The target is a DUF2935 domain-containing protein from Eubacteriales.

Target sequence: MYCYTYLPSLECGLRELILWSEISSQHPVFFINVAQCLNLNLTPQIVADLNRMKNCFNSINNEARPLLSLLTYQNHIDYSLAHSTSQLMQQFLHYDQELLAFIQHLKAYGQNQPVWQTLVSHIENEQIYMYRLISTLREQIFQSQQPPNMMPPKPP

Starting nanobody, numbered sequentially along the chain: QVQLVESGGGLVQAGGSLRLSCAASGFTVSKNNMHWYRQAPGKEREWVAAIYVVLETTHYADSVKGRFTISRDNAKNTVYLQMNSLKPEDTAVYYCNVLAKSDSNDVEFYWGQGTQVTVSA

In silico complex, binder last:
């Protein structure tokens, strides 16, 4: 369990989301810059897609920071704040899954470049780690606040 | 449970065409990134094509670019690989693949069993 009360749990989740969305936005830049240094000829489409992934993670970071400020200012949680945080975490997981899928293409691109393969594997491992972290935090923070498993009664 | 079933392989003459299908269950192809890989005898499995949901793009290995097209039919929950102008070097077992969330909050790769494509000279 990452947090002991709902308020600290949500704050912990937002702080992790801010940290890992920032790190995730830097990873496409590392791919572009290292490929350039290694004279790997990434196609313009690959570079464009990597820049779009950078912007996707930046968007999450830019949306999460005001939520943290609001949470710490008002020192309580309303439904809108909790809902927005949950949605941003889900969006992060969606982008993380996309980047991980795209990394498989990047591995194939530079198969005989050990510096490239080391970088790609390192970033892959970090994205796998943060997927599990954010997925687990979202489950612990929000699913523990839900009512018991409630299926509607079947009509007579 | 995530399952992938490839079909549409067979024997075809060089210059011919085939369309492979990957029927998916346990997840929605419209919301997940789908890949095609292939493995020729005695060789490593190689990435062939992908369709990306967030990016809304398709990418192809240089060896198949211009000849192969990946697409999906969301109503049938199926991904396709249209293979035109086939060459003997395209002979391989073809696999579809998805990267999806597991029950343990991890992300995992799920593979089909593959379909054989044989291109005669």
């Amino acid at each position: 369990m990452y947090c002991y009360t709902y308020l600290p749990s949500l704050e912990c989740g937002l702080r992790e989301l801010i940290l890992w969305s920032e790190i995730s936005s830097q990873h496409p830049v590392f791919f572009i810059n290292v490929a350039q240094c290694l004279n790997l000829n990434l196609t313009p489409q690959i570079v464009a897609d990597l820049n779009r992934m950078k912007n996707c993670f930046n968007s999450i970071n830019n949306e999460a920071r005001p939520l943290l400020s609001l949470l710490t200012y008002q020192n309580h949680i309303d439904y809108s704040l909790a809902h927005s945080t949950s949605q941003l975490m889900q969006q992060f997981l969606h982008y993380d899954q996309e980047l991980l899928a795209f990394i498989q293409h990047l591995k194939a691109y530079g198969q005989n470049q050990p510096v490239w393969q080391t970088l790609v594997s390192h970033i892959e491992n970090e994205q796998i780690y943060m997927y599990r972290l954010i997925s687990t935090l979202r489950e612990q923070i929000f699913q523990s606040q839900q009512p018991p498993n409630m299926m509607p009664p079947k009509p007579p | 449970q995530v399952q992938l079933v490839e079909s549409g392989g067979g024997l075809v003459q060089a210059g011919g065409s085939l369309r492979l299908s990957c029927a998916a269950s346990g997840f929605t192809v419209s919301k997940n990134n789908m890949h095609w890989y292939r493995q020729a005898p005695g060789k490593e499995r190689e990435w062939v094509a992908a369709i990306y949901v967030v990016l809304e793009t398709t990418h192809y290995a240089d060896s198949v670019k211009g000849r192969f097209t990946i697409s999906r039919d969301n109503a049938k929950n199926t991904v396709y690989l249209q293979m035109n102008s086939l060459k003997p070097e395209d002979t391989a077992v073809y696999y579809c693949n998805v990267l999806a969330k597991s029950d343990s909050n991890d992300v995992e790769f799920y593979w089909g069993q593959g379909t054989q494509v044989t291109v005669s000279a």

All structures and binding effects described here are computed, not measured.

The first step replaces Phe109 in the binder's CDR3 with proline. Binding with F109P is predicted to hold. Phe109 rests against target Gln104, whereas proline makes no lasting contact. Binder Val107 gains a contact with target Leu100, which may offset the loss. The starting design remains the baseline.

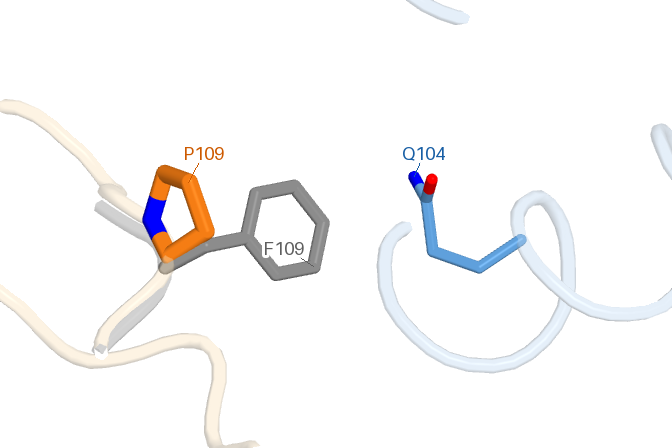
F109P near target Gln104, with the old side chain in gray, the new one in orange and the target in blue. Throughout, dashed lines are the polar contacts of just the one model drawn; a bond that most other predictions lack is treated as absent in the text.

The second step combines A100V and S104M in CDR3. According to the prediction, this variant binds about as well as the baseline. Binder position 100 only grazes target Gln97 with either side chain, and neither serine nor methionine at 104 steadily engages the target. The added hydrophobic surface apparently finds no partner, and neither replacement is kept.

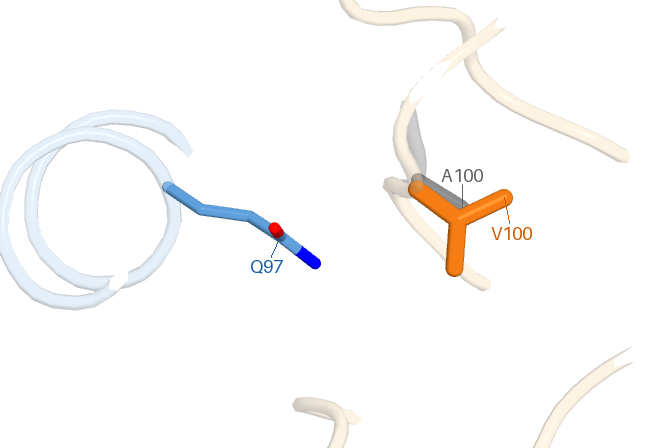
A100V beside target Gln97.

The third step introduces N33K in CDR1 and N105K in CDR3. Predicted binding moves sharply downward. Binder Asn33 hydrogen-bonds to target Glu98 and lies against Ala101, while binder Asn105 hydrogen-bonds to target Ser135 and Glu139. The variant cannot be placed reliably, so its contacts are unknown. Despite the nearby glutamates, lysine may be too long for one or both sites. The baseline stands.

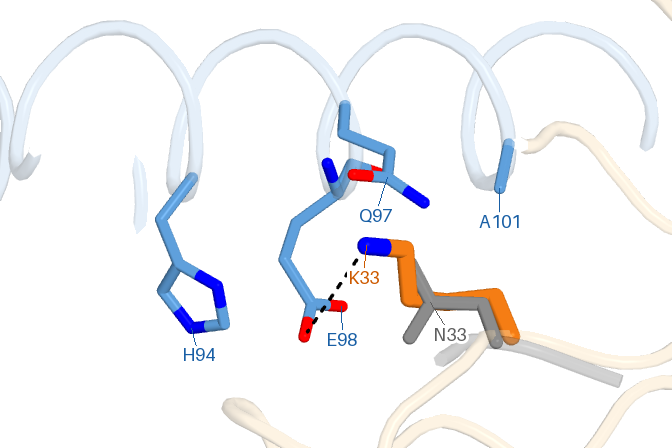
N33K with target His94, Gln97, Glu98 and Ala101.

The fourth step pairs H59L in CDR2 with F109T in CDR3. The modelled grip on the target loosens greatly. Binder His59 sits among target Gln45, Ile46, Phe102 and His105 and hydrogen-bonds to Asp49, a bond that a leucine side chain cannot form. Threonine removes the ring that meets target Gln104. No dependable complex emerges. Since position 109 tolerates proline, H59L is the likelier cause, though it is not tested alone. Both replacements are dropped.

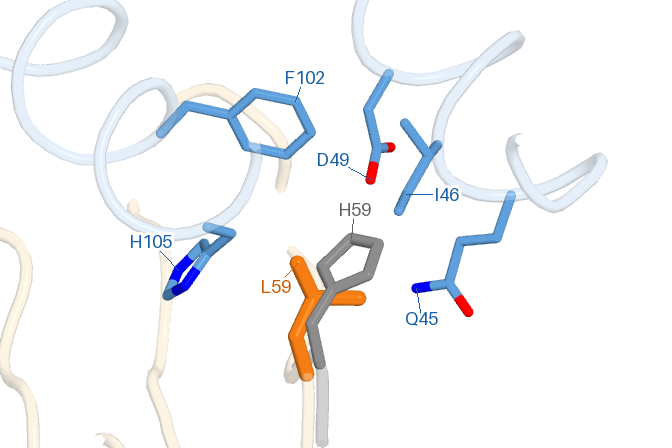
H59L among target Gln45, Ile46, Asp49, Phe102 and His105.

In the fifth step, a variant with V53I and L55V in CDR2 is built from the baseline. It is predicted to be the weaker binder. Binder Leu55 contacts target Asp49, Arg52, Met53, Glu98 and Phe102. The shorter valine keeps the backbone hydrogen bonds to Arg52 and Glu98 but loses the packing against Glu98 and Phe102. Binder position 53 goes from brushing target Glu98 to bonding with it through the backbone, while binder Asn33 loses its bond to that residue. Reduced reach at 55 is a plausible cause, and the pair is discarded.

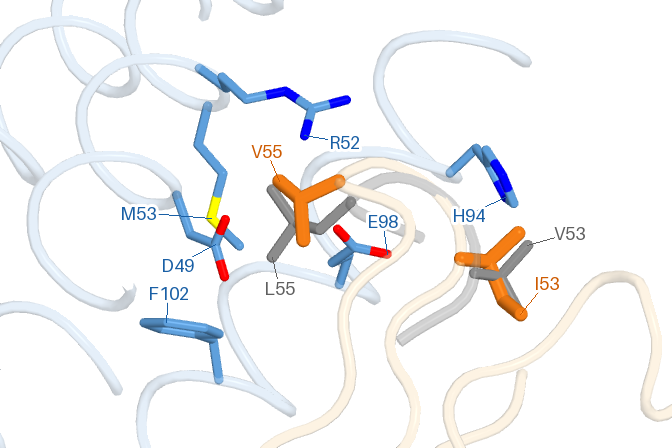
L55V and V53I with target Asp49, Arg52, Met53, His94, Glu98 and Phe102.

The sixth step is D106P in CDR3. For this binder, the replacement is expected to hinder binding severely. Binder Asp106 forms a salt bridge with target Arg132. Proline touches target Tyr131, Arg132 and Ser135 but carries no charge. Binder Lys101 also loses target Tyr131, and binder Asn105 loses target Ser135. These wider losses suggest that proline's constrained backbone disturbs the loop. Aspartate stays.

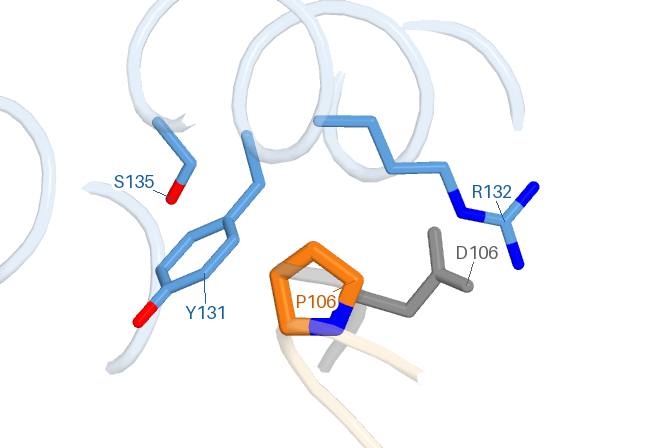
D106P with target Tyr131, Arg132 and Ser135.

The seventh step combines V54I in CDR2 and F109Y in CDR3. Predicted binding with this pair improves. Ile54 keeps valine's contacts with target Tyr95 and Glu98, reaches His94 and adds a backbone hydrogen bond to Arg52. Binder Tyr109 still lies against target Gln104 and, with its added hydroxyl, hydrogen-bonds to Glu124. Elsewhere, binder His35 gains a bond to the backbone of target Ala101 and binder Trp47 meets target Ala108, while binder Tyr52 loses contact with target Glu98. Either modest extension could account for the gain, and both enter the baseline.

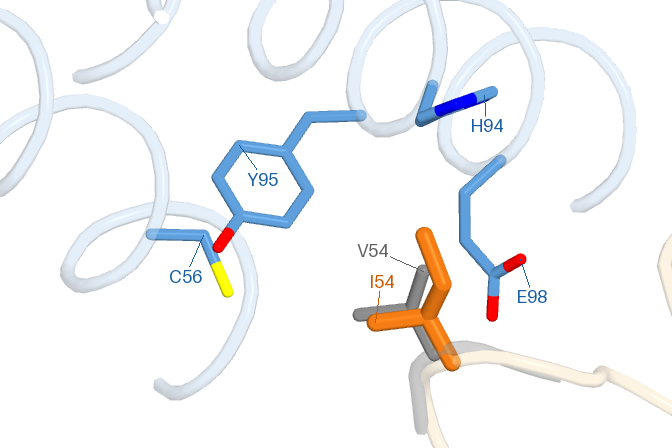
V54I with target Cys56, His94, Tyr95 and Glu98.

The eighth step is Y52F in CDR2. According to the prediction, the variant binds better than the baseline. Removing the hydroxyl costs a hydrogen bond to the backbone of target Ala101, but the ring stays against Ala101 and Phe102 and regains contact with Glu98. Ring fit appears to matter more here than that bond. Y52F is carried forward with V54I and F109Y.

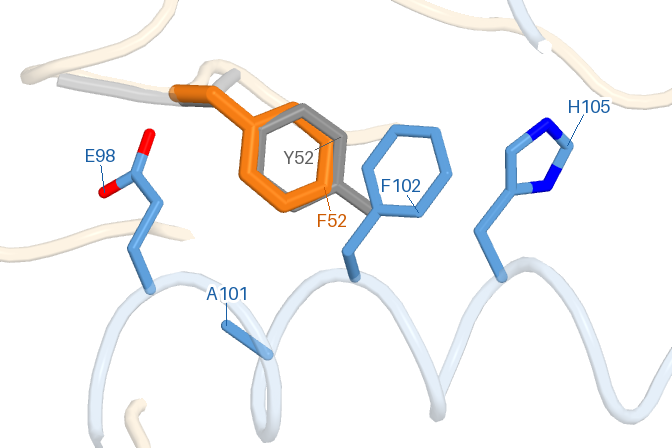
Y52F with target Glu98, Ala101, Phe102 and His105.

The ninth step is N105G in CDR3. Predicted binding shows no clear shift in either direction. Asparagine's hydrogen bonds to target Ser135 and Glu139 give way to a backbone bond from glycine to Ser135. The side chain therefore seems to contribute little, perhaps because water can satisfy these polar groups equally well. The baseline is unchanged.

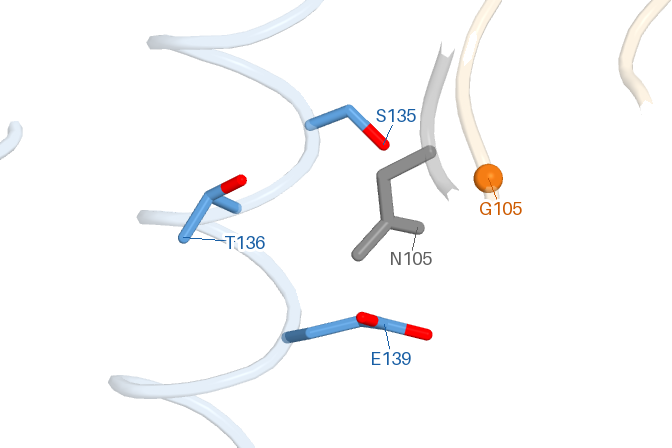
N105G with target Ser135, Thr136 and Glu139.

The tenth step is F52N in CDR2. The variant's computed grip loosens markedly. Binder Phe52 lies across target Glu98, Ala101 and Phe102, and with asparagine there the binder has no reliable placement. A small polar amide probably cannot cover this helical patch as phenylalanine or tyrosine does. Phe52 is retained.

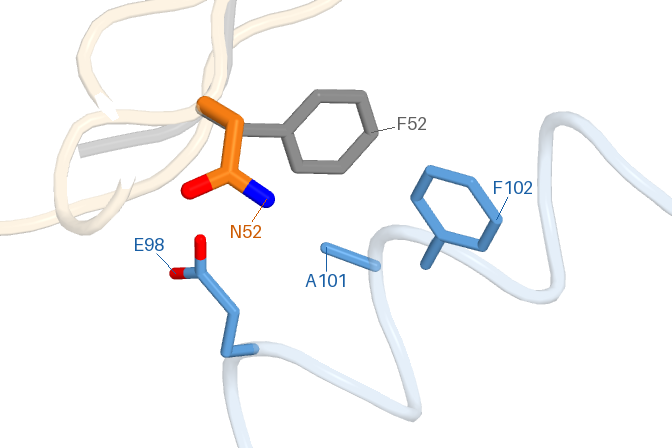
F52N, laid onto the earlier design's pose, with target Glu98, Ala101 and Phe102.

In the eleventh step, T57S in CDR2 and N105L in CDR3 are made on the baseline. The variant is predicted to be neither stronger nor weaker. Ser57 keeps the hydrogen bond to target Asp49 but loses threonine's packing against it. Binder Leu105 bonds to target Ser135 through its backbone and touches Glu139 without the former hydrogen bond. A hydroxyl seems sufficient at 57, and 105 again looks permissive. Neither replacement is adopted.

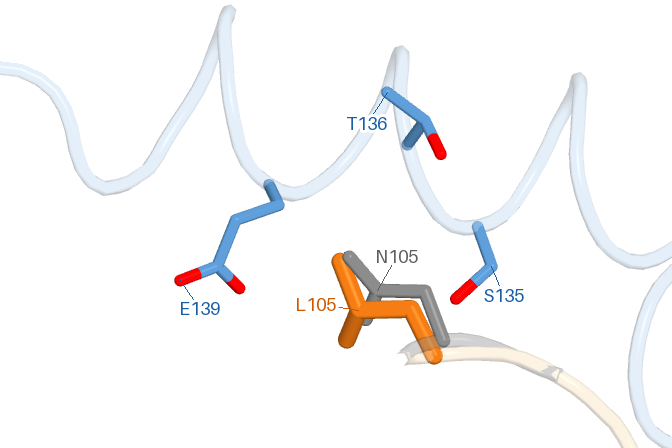
N105L with target Ser135, Thr136 and Glu139.

The twelfth step pairs L55R in CDR2 with N105Q in CDR3. Together they greatly hinder predicted binding. The model gives no trustworthy arrangement from which to read new contacts. Glutamine lengthens the side chain facing target Ser135 and Glu139, but that position accepts glycine and leucine. Suspicion thus falls on arginine, which would bring a positive charge close to target Arg52 and the nonpolar Met53 and Phe102. The pair is dropped.

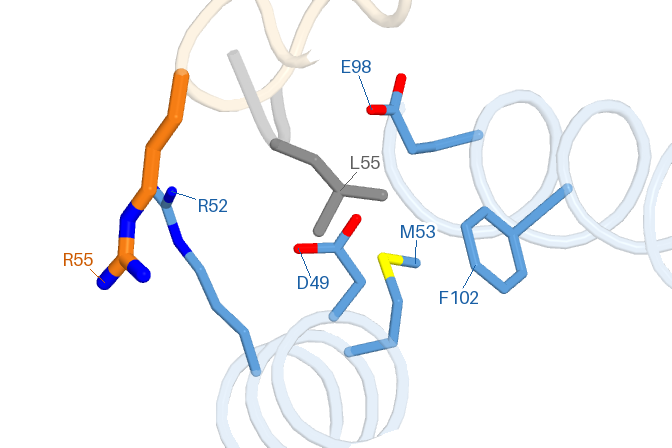
L55R, laid onto the earlier design's pose, with target Asp49, Arg52, Met53, Glu98 and Phe102.

The thirteenth step is L55N in CDR2. Binding with this replacement is predicted to worsen steeply. The variant cannot be positioned with confidence. Asparagine is close to leucine in shape but polar, so this single change suggests that the site formed by target Met53, Phe102 and their neighbours needs a hydrophobic occupant. Leu55 stays.

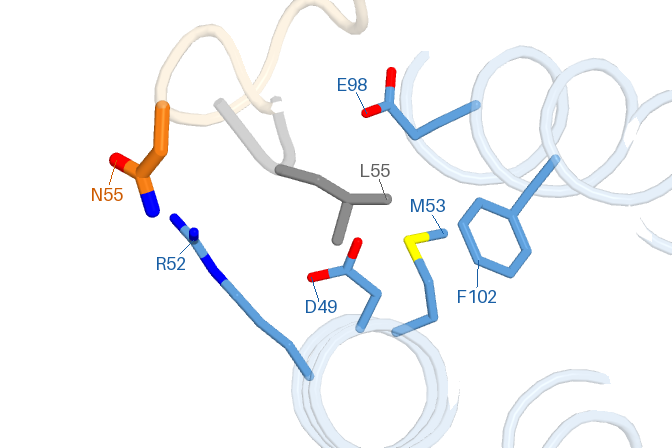
L55N, laid onto the earlier design's pose, with target Asp49, Arg52, Met53, Glu98 and Phe102.

The fourteenth step is D106N in CDR3. According to the prediction, the variant binds much as the baseline does. Asparagine remains against target Arg132 without the salt bridge. The charge thus appears dispensable, which supports loop distortion as the explanation for D106P. The baseline keeps Asp106.

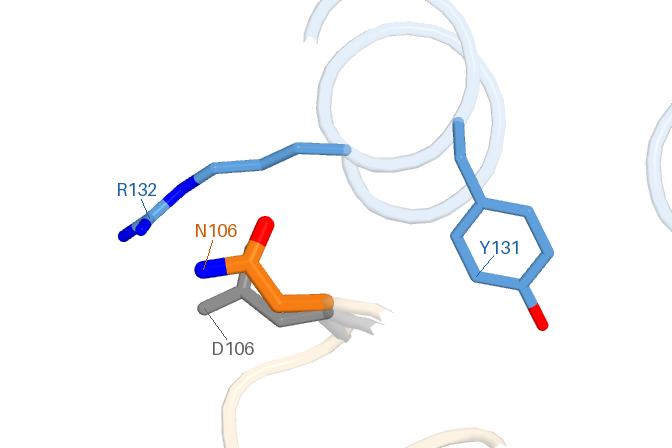
D106N with target Tyr131 and Arg132.

The fifteenth step combines N33F in CDR1 and D106S in CDR3. Predicted binding moves far downward. Phe33 still touches target Ala101 but lacks asparagine's hydrogen bond to Glu98. Binder Ser106 contacts target Arg132 without a salt bridge. Binder His35 and Tyr37 lose their bonds to target Gln104, and binder Leu55 loses its packing against target Glu98, although binder Val53 gains a backbone bond there. Since D106N is tolerated, the bulky ring at 33 is the more probable cause, though it is not isolated. Neither replacement is kept.

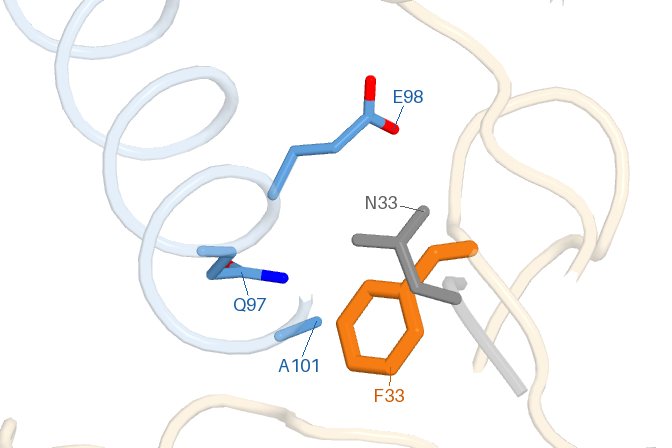
N33F with target Gln97, Glu98 and Ala101.

The best design overall carries Y52F, V54I and F109Y. It is predicted to bind better than the starting nanobody, and its interface is modelled with confidence.

Final sequence: QVQLVESGGGLVQAGGSLRLSCAASGFTVSKNNMHWYRQAPGKEREWVAAIFVILETTHYADSVKGRFTISRDNAKNTVYLQMNSLKPEDTAVYYCNVLAKSDSNDVEYYWGQGTQVTVSA

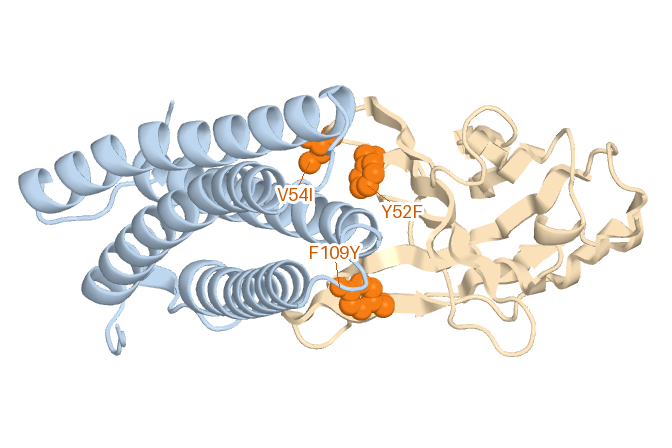
The final complex, with the target in pale blue, the binder in pale orange and the side chains that differ from the start as orange spheres.

The predictions favor a hydrophobic CDR2 set against the target helices that carry Met53 and Phe102. Binder position 52 prefers an aromatic ring, with phenylalanine ahead of tyrosine, and 55 does best with leucine. Binder Ile54 and Tyr109 are favored as a pair, reaching target His94 and Glu124 respectively. Around this core, the target's acidic residues take hydrogen bonds: Asp49 from binder His59 and a small hydroxyl side chain at 57, and Glu98 from binder Asn33. The evidence for those positions comes only from paired replacements.

In CDR3, position 105 accepts quite different side chains, 106 does not need its charge, and extra hydrophobic bulk at 100 and 104 brings no predicted gain. The predictions argue against asparagine at 52 or 55 and proline at 106. With less certainty, they also disfavor valine or arginine at 55, leucine at 59, and long or bulky side chains at 33.